User: How does a binder grip a helix that displays exposed hydrophobic side chains among serines and charged residues? It has to cover the oily surface without stranding the polar groups beside it. My target is a bacterial HTH arsR-type domain-containing protein, and the design is a 71-residue minibinder.

Target: MQQHATDTRLSADQASSLLKALADPTRQRILLQLGKGERCVCDLTSDLDLAQSKLSFHLRVLKESGLVSDRQSGRWIYYRLEPLMIRDLETWLSDLRRHCSTAAAPCCD

Starting binder: SLKAHYRERVAELRERYGDRFADSRNFLADLIENGADSDDELREMMDTNLDWFGKDHGLDAAELKEFFRPQ

The predicted pose of the binder on its target:
């Protein structure tokens, strides 16, 4: 299942899925490795010292969120970050920041 | 134990489905033994994997989750 953002604004469901995918220490370690460039599953397993089933589980969570994609070349599977999804998340966060300095209307004492 | 419970449920899937879905059953078995660092993590991973098992194979995920529910 692949999902590509074609505009700059995440839906509520997309944002929730993305944030849930980010909120795990193991997935954060995977994302930091993929931030250095595309990696094959064998290198990820070795570099992160993870059981293959644990790595495969977390990679599927990340793939279904849209944060990563895979490709097969011969017997090797490669994963990479999706830069458009990263950009959509940056936009979502920027929208949060846009009005955060707006003063509240006066309210009851 | 939680691992022993899930191990038994995976074995019973073999009885229920015969030789269908063997790759998915083997993945679950490996996950139970090697994929989690705590019982809480294992419960969460199993819940997610049973959703995937149902989706991937056209099965009722809620029924699968109930079948696997720890007592």
């Amino acid at each position: 299942m692949q999902q590509h953002a074609t505009d700059t604004r995440l839906s509520a469901d997309q944002a929730s899925s993305l944030l849930k995918a980010l909120a795990d220490p193991t997935r954060q370690r995977i994302l930091l490795q993929l931030g250095k460039g595309e990696r094959c599953v064998c290198d990820l397993t070795s570099d992160l010292d993870l059981a293959q089933s644990k790595l495969s589980f977390h990679l599927r969570v990340l793939k279904e969120s849209g944060l990563v994609s895979d490709r097969q070349s011969g017997r090797w599977i490669y994963y990479r970050l999706e830069p458009l999804m990263i950009r959509d998340l940056e936009t979502w966060l920027s929208d949060l920041r846009r009005h955060c300095s707006t003063a509240a209307a006066p309210c009851c004492d | 134990s939680l691992k022993a419970h899930y191990r038994e449920r995976v074995a019973e899937l073999r009885e229920r489905y015969g030789d269908r879905f063997a790759d998915s059953r083997n993945f679950l078995a490996d996950l139970i033994e090697n994929g989690a660092d705590s019982d809480d993590e294992l419960r969460e991973m199993m819940d997610t994997n049973l959703d995937w098992f149902g989706k991937d194979h056209g099965l009722d995920a809620a029924e699968l989750k109930e079948f696997f529910r720890p007592q």

Expert: The target's helix runs from Ser53 and Lys54, past Phe57, to Arg60, Val61 and Glu64, and faces the binder's second and third helices. Every structure and outcome here reflects a computed prediction of the interface, not a laboratory measurement. Each step alters the template, meaning the best design so far.

User: The first step changes binder leucine 31 to phenylalanine and glutamate 41 to tyrosine. Leu31, in helix 2, rests on target Ser53, while Glu41, in helix 3, forms a salt bridge with target Lys54. What happens?

Expert: A large predicted loss, with no reliable placement of the binder. Extra bulk or the missing charge could be responsible.

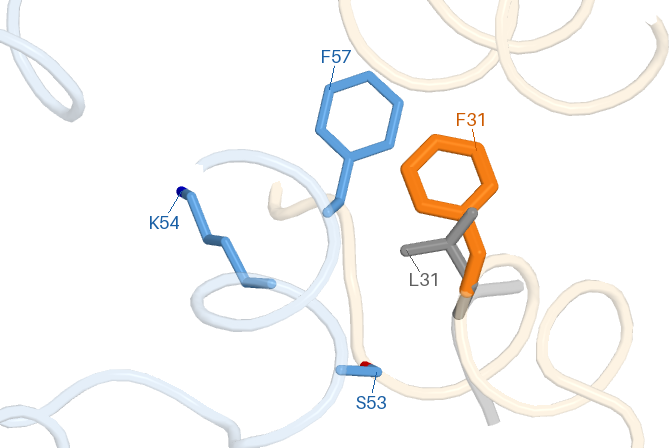
Leucine 31 to phenylalanine, overlaid on the earlier pose, with the old side chain gray, the new one orange and target Ser53, Lys54 and Phe57 blue. Each close-up shows one of several predicted models, with close polar atoms joined by dashes; the text counts only contacts that most of the models share.

User: What about glycine 35 to aspartate with aspartate 37 to arginine, in the binder's loop? Gly35 grazes target Ser53 and Lys54, and Asp37 pairs with that lysine.

Expert: This is predicted to bind far worse, and its pose is uncertain. Arginine may repel the lysine, or the loop may need glycine's flexibility.

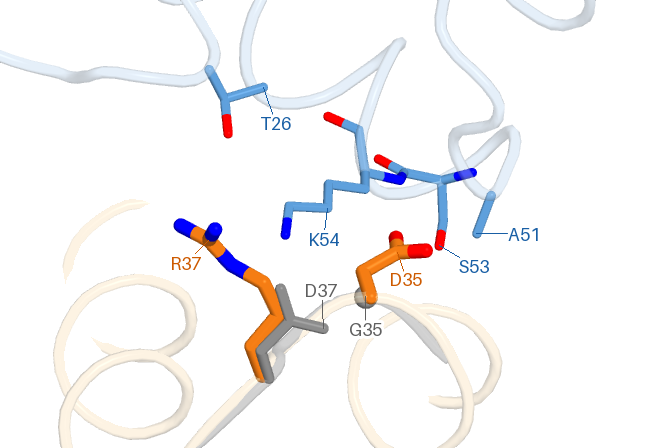
Glycine 35 to aspartate and aspartate 37 to arginine, overlaid on the earlier pose near target Ser53 and Lys54.

User: And phenylalanine 21 to tyrosine with tryptophan 52 to phenylalanine? Phe21, in a loop, has no lasting target contact. Trp52, in helix 3, covers target Phe57, Arg60 and Val61 and hydrogen-bonds to Glu64.

Expert: The pair gives a predicted gain and becomes the template. Phe52 lies against all four residues, and binder Phe27 now reaches target Phe57. Tyr21 makes no lasting contact, so a better fit of the smaller ring at 52 is plausible, though the replacements are not tested separately.

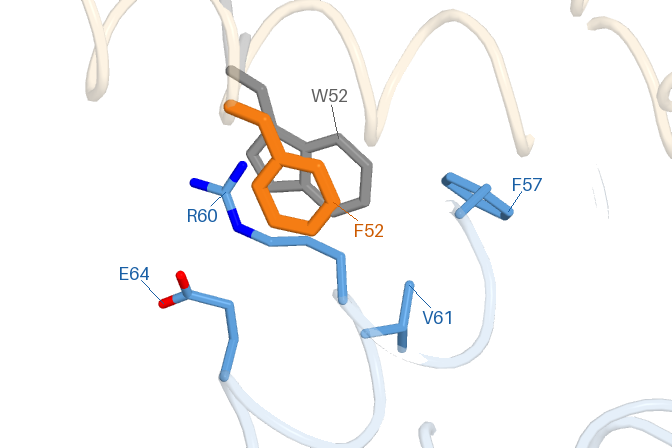
Tryptophan 52 to phenylalanine beside target Phe57, Arg60, Val61 and Glu64.

User: Binder Asp56, in helix 3, forms a salt bridge with target Arg60. How does aspartate 56 to glutamate fare?

Expert: It brings a large predicted loss, leaving no dependable pose. The charge is unchanged, so the longer side chain may misplace the carboxylate.

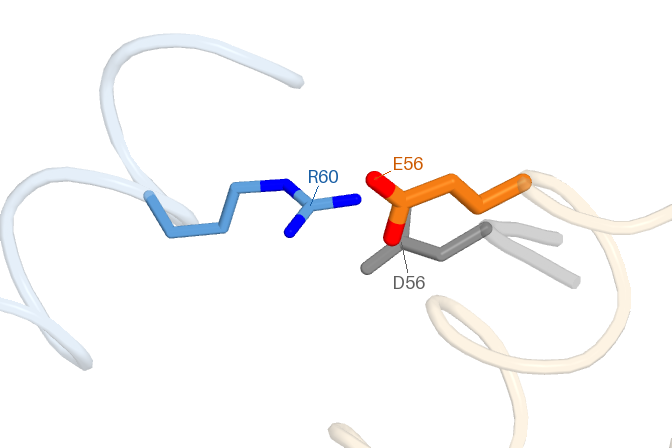
Aspartate 56 to glutamate near target Arg60.

User: Next is asparagine 34 to glutamate, in helix 2. Asn34 only brushes target Ala51, Ser53 and Lys54.

Expert: The variant is predicted to bind better and is carried forward. Glu34 settles against Ala51, perhaps through its longer reach, while binder Asp30 gives up its hydrogen bond and packing with Ser53.

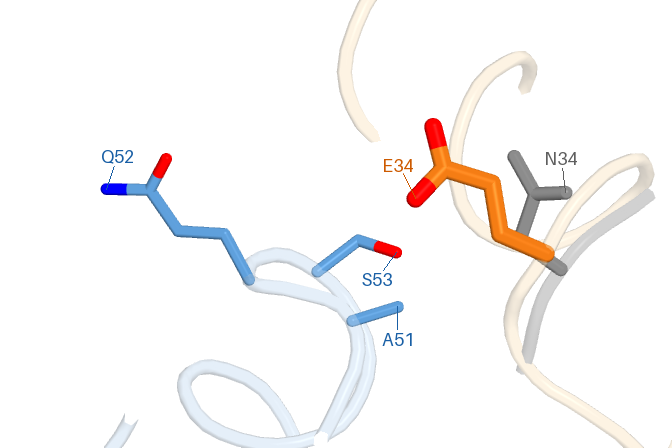
Asparagine 34 to glutamate beside target Ala51, Gln52 and Ser53.

User: What of phenylalanine 27 to leucine? This helix 2 ring sits against target Ser53, Ser56 and Phe57.

Expert: The predicted loss is large. Leu27 holds no steady contact, and binder Leu31 comes away from Ser53 and Phe57. The ring seems to support its neighbor's packing as well as its own.

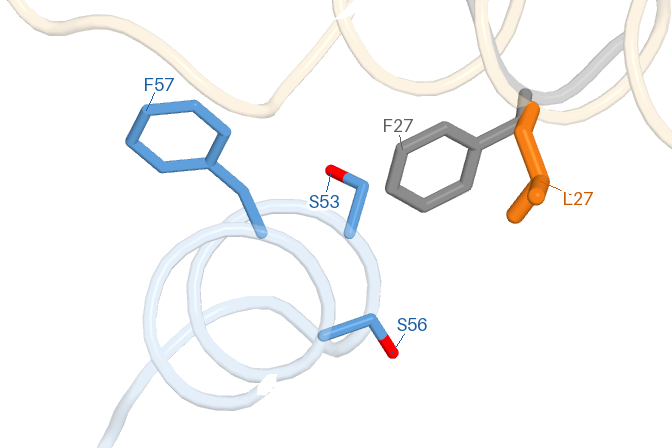
Phenylalanine 27 to leucine facing target Ser53, Ser56 and Phe57.

User: How about glycine 35 to tryptophan, where the binder's loop just skims target Lys54?

Expert: That is predicted to bind worse. Trp35 presses against target Lys54 and Phe57, but binder Glu41 loses its salt bridge to the lysine. The added packing may not repay what it displaces.

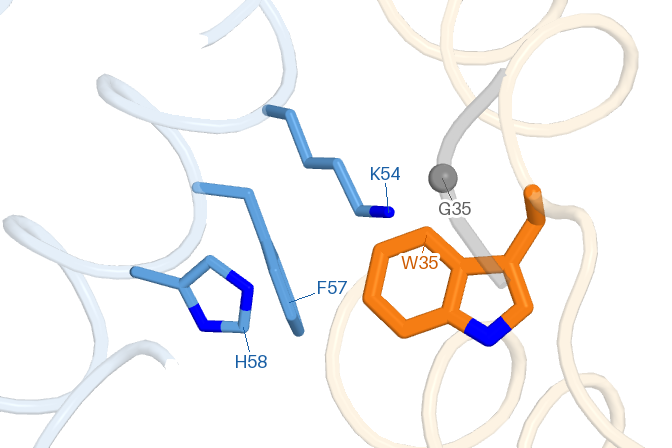
Glycine 35 to tryptophan near target Lys54, Phe57 and His58, with the old binder overlaid on the new pose.

User: Take phenylalanine 27 to glutamine with threonine 48 to valine. Phe27 spans target Ser53, Ser56 and Phe57, and Thr48 meets Phe57 from helix 3.

Expert: Together they give a predicted loss. Val48 still meets Phe57, but Gln27 finds no stable partner and binder Leu31 loses its packing. The resemblance to the leucine variant points to position 27, without isolating it.

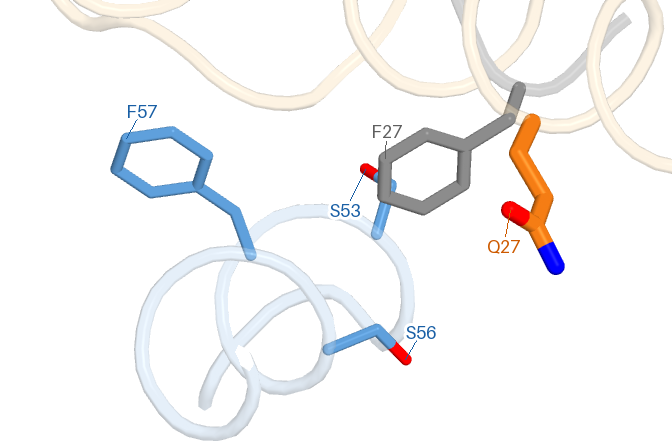
Phenylalanine 27 to glutamine facing target Ser53, Ser56 and Phe57.

User: Binder Asp30, in helix 2, now hardly reaches target Ser53. What does aspartate 30 to tyrosine do?

Expert: It is predicted to bind much worse. Tyr30 also only grazes Ser53, and binder Leu31 slips off target Phe57. These small changes don't explain so large an effect.

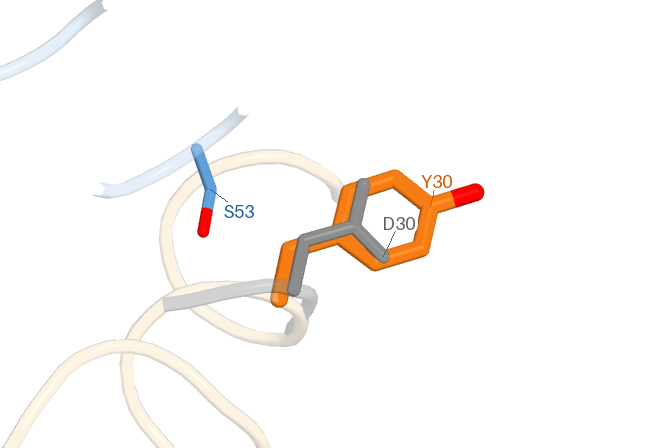
Aspartate 30 to tyrosine near target Ser53.

User: And phenylalanine 27 to asparagine, replacing the ring over target Ser53, Ser56 and Phe57?

Expert: A predicted loss. Asn27 makes no lasting contact, and binder Leu31 leaves Ser53. Like leucine and glutamine, asparagine probably lacks the broad face needed to span this patch.

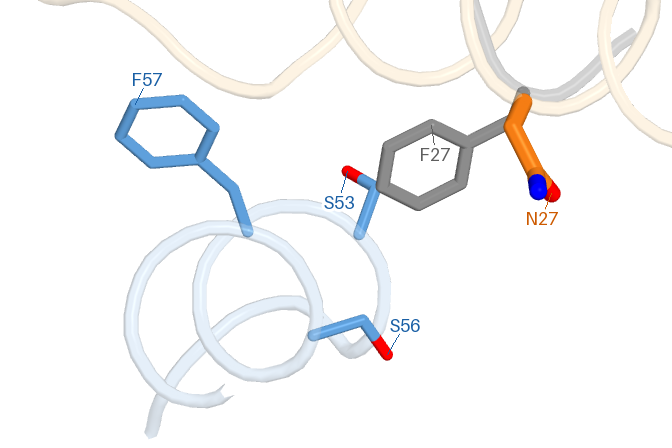
Phenylalanine 27 to asparagine facing target Ser53, Ser56 and Phe57.

User: What about asparagine 49 to methionine with phenylalanine 52 to glutamate? In helix 3, Asn49 touches target Phe57, and Phe52 covers Phe57, Arg60, Val61 and Glu64.

Expert: This step yields a large predicted loss. Met49 contacts Phe57 and Arg60, Glu52 forms a salt bridge with Arg60, and binder Glu34 leaves target Ala51. A charge pair may be poor compensation for the ring's coverage, though methionine could contribute too.

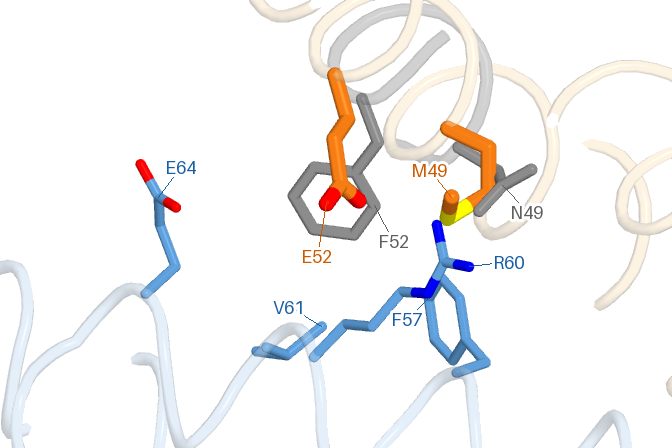
Phenylalanine 52 to glutamate and asparagine 49 to methionine beside target Phe57, Arg60, Val61 and Glu64.

User: Suppose the replacement is asparagine 49 to glutamine, at that same contact with target Phe57.

Expert: The result is a predicted gain, and Gln49 joins the template. It still lies against Phe57, while binder Phe52 no longer does. The longer amide may fit the ring better, but the contacts give no clear reason.

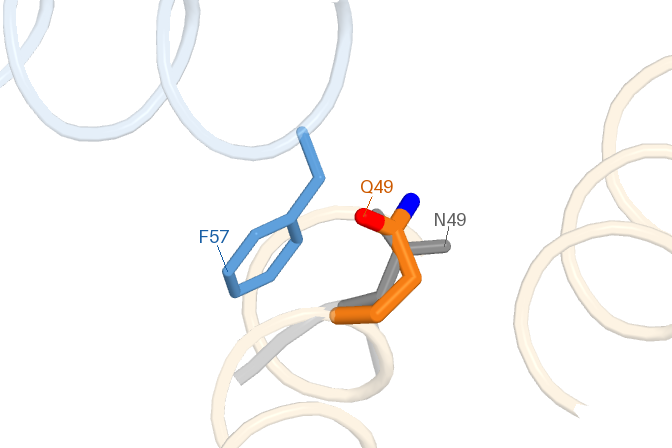
Asparagine 49 to glutamine beside target Phe57.

User: Binder Phe52 now rests on target Arg60, Val61 and Glu64. How does phenylalanine 52 to arginine do?

Expert: It is predicted to bind far worse, with no trustworthy pose. Arginine could in principle pair with Glu64, but it probably repels Arg60 and covers Val61 poorly.

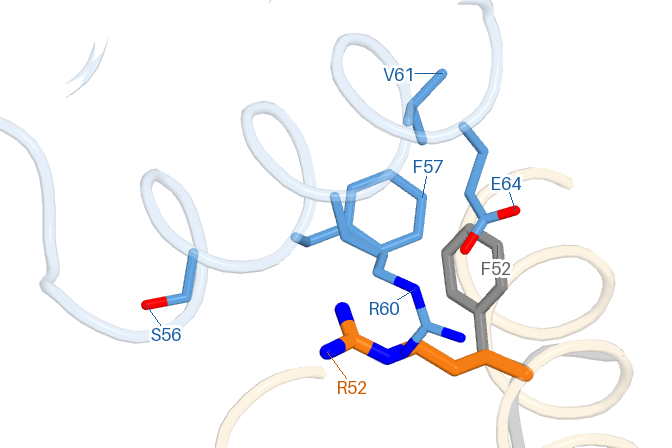
Phenylalanine 52 to arginine, overlaid on the earlier pose near target Arg60, Val61 and Glu64.

User: And aspartate 37 to glutamine with phenylalanine 52 to glutamate? Asp37 now just brushes target Lys54, while Phe52 covers the same patch as before.

Expert: A large predicted loss follows, and the binder cannot be placed with confidence. That fits a need for the ring at 52, although the loop also loses a charge.

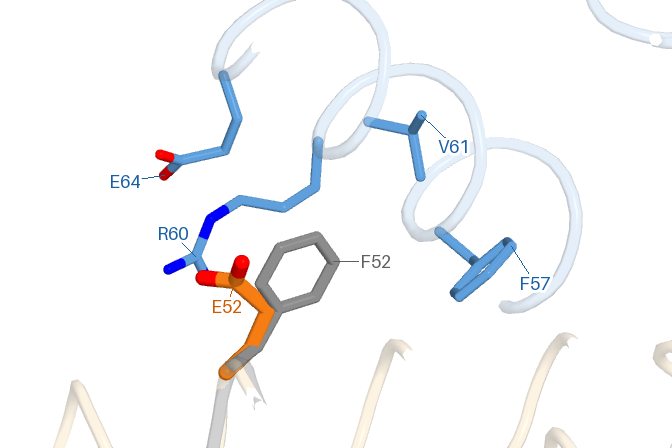
Phenylalanine 52 to glutamate, overlaid on the earlier pose near target Arg60, Val61 and Glu64.

User: Binder Glu34 touches target Ala51 and by now hydrogen-bonds to Ser53. What comes of glutamate 34 to lysine?

Expert: Predicted binding is about the same, so the template stays. Lys34 keeps the Ala51 contact, binder Asp30 regains Ser53, and binder Phe52 regains target Phe57. The sign of the charge apparently matters little here.

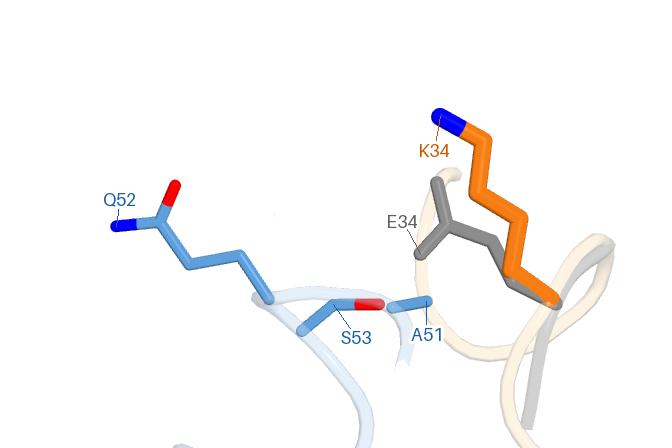
Glutamate 34 to lysine beside target Ala51, Gln52 and Ser53.

User: Consider phenylalanine 27 to tyrosine with phenylalanine 52 to histidine. The first ring covers target Ser53, Ser56 and Phe57, the second Arg60, Val61 and Glu64.

Expert: The pair is predicted to bind much worse. Tyr27 hydrogen-bonds to the backbone of Ser53 and Phe57 but packs only against Ser53. His52 retains only Arg60, and binder Glu34 loses its hydrogen bond. More polar rings seem to sacrifice coverage, though either could dominate the loss.

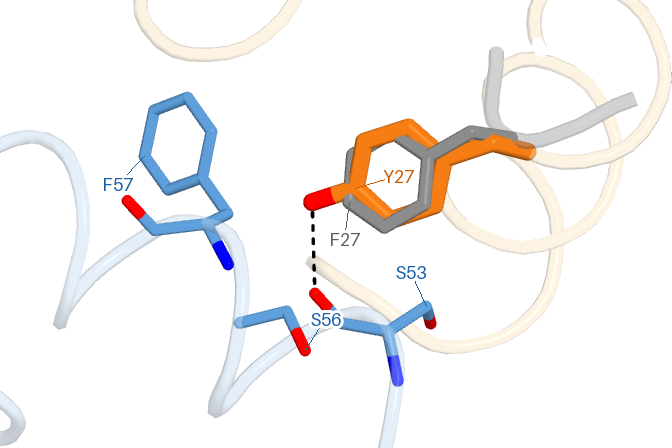
Phenylalanine 27 to tyrosine facing target Ser53, Ser56 and Phe57.

User: What about glutamate 34 to leucine, at the contact with target Ala51 and Ser53?

Expert: Here the predicted loss is large. Leu34 merely skims target Ala51, Ser53 and Lys54, and binder Leu31 loses Ser53. A branched hydrophobe may suit this polar edge poorly.

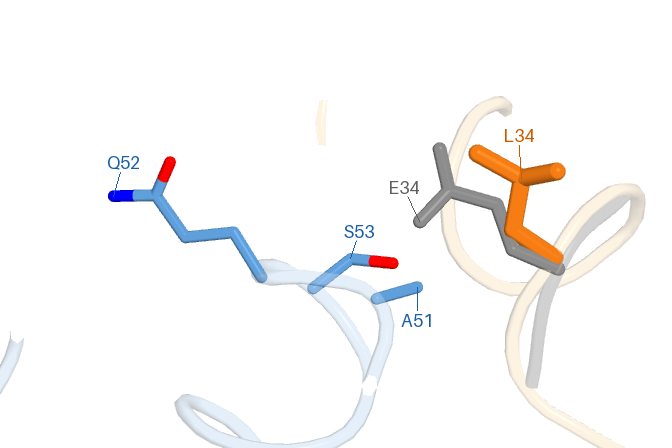
Glutamate 34 to leucine beside target Ala51, Gln52 and Ser53.

User: And glutamate 34 to asparagine, restoring the original residue at that Ala51 and Ser53 contact?

Expert: The prediction hardly moves, and Glu34 stays. Asn34 touches the target only lightly, but binder Asp30 and Phe52 recover target Ser53 and Phe57 respectively, which may compensate. Glutamate's earlier advantage seems to depend on context, since position 49 has changed in between.

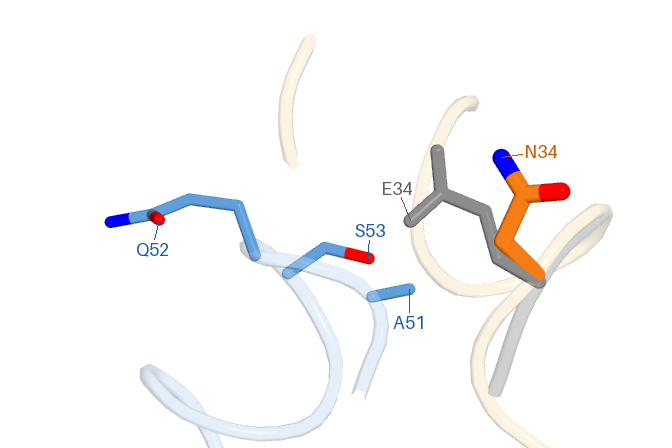
Glutamate 34 to asparagine beside target Ala51, Gln52 and Ser53.

User: How do aspartate 37 to glycine and methionine 45 to alanine fare? Asp37 grazes target Lys54, and Met45, in helix 3, lies against target Phe57.

Expert: They produce a large predicted loss and no reliable pose. Alanine may leave Phe57 partly uncovered, or glycine may loosen the loop.

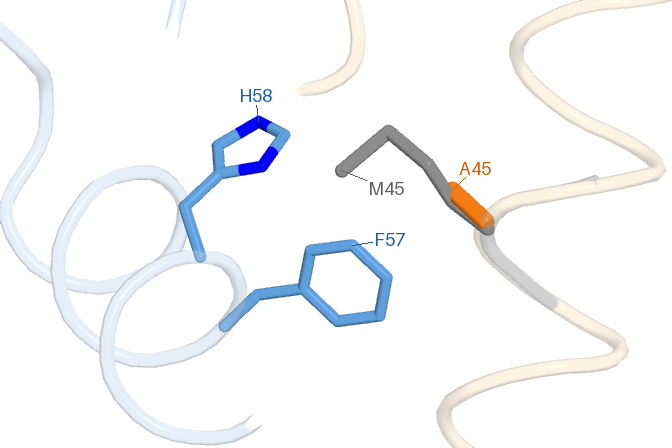
Methionine 45 to alanine, overlaid on the earlier pose near target Phe57 and His58.

User: Which design comes out best overall?

Expert: The one carrying phenylalanine 21 to tyrosine, asparagine 34 to glutamate, asparagine 49 to glutamine and tryptophan 52 to phenylalanine. It is predicted to bind far better than the start, with a confidently modelled interface.

Final binder: SLKAHYRERVAELRERYGDRYADSRNFLADLIEEGADSDDELREMMDTQLDFFGKDHGLDAAELKEFFRPQ

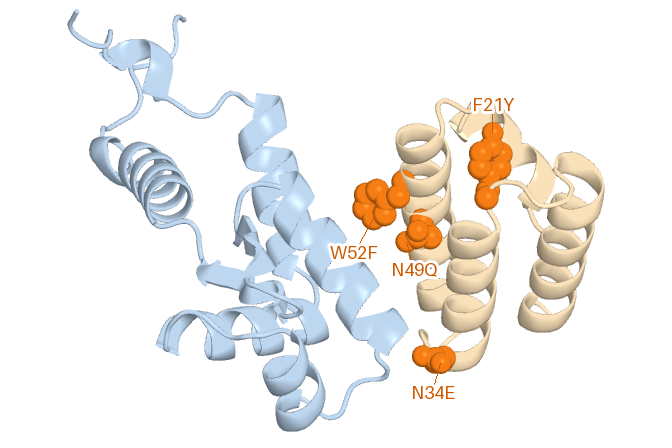
The final complex, with the target pale blue, the binder pale orange and the side chains that differ from the start as orange spheres.

User: So what does this target want from a binder?

Expert: The predictions favor surrounding target Phe57 with binder Phe27, Leu31, Met45, Thr48 and Gln49, while Phe52 covers target Arg60, Val61 and Glu64. Phenylalanine does best among the residues tried at both 27 and 52, with the clearest evidence at 27.

Around that core, they favor a short acid at binder position 56 to pair with target Arg60, and a polar residue of either charge or none at 34. In the final model, binder Lys55 also pairs with target Glu64, and the backbone of binder Gly35 hydrogen-bonds to target Lys54. Binder Glu41 ends up near target Asp24, a possible repulsion.

The predictions argue against losing the ring at 27, charge at 52, a longer acid at 56, leucine at 34, and bulky aromatics at 30 or 35. A new salt bridge or hydrogen bond is not expected to help if it costs the packing along this helix.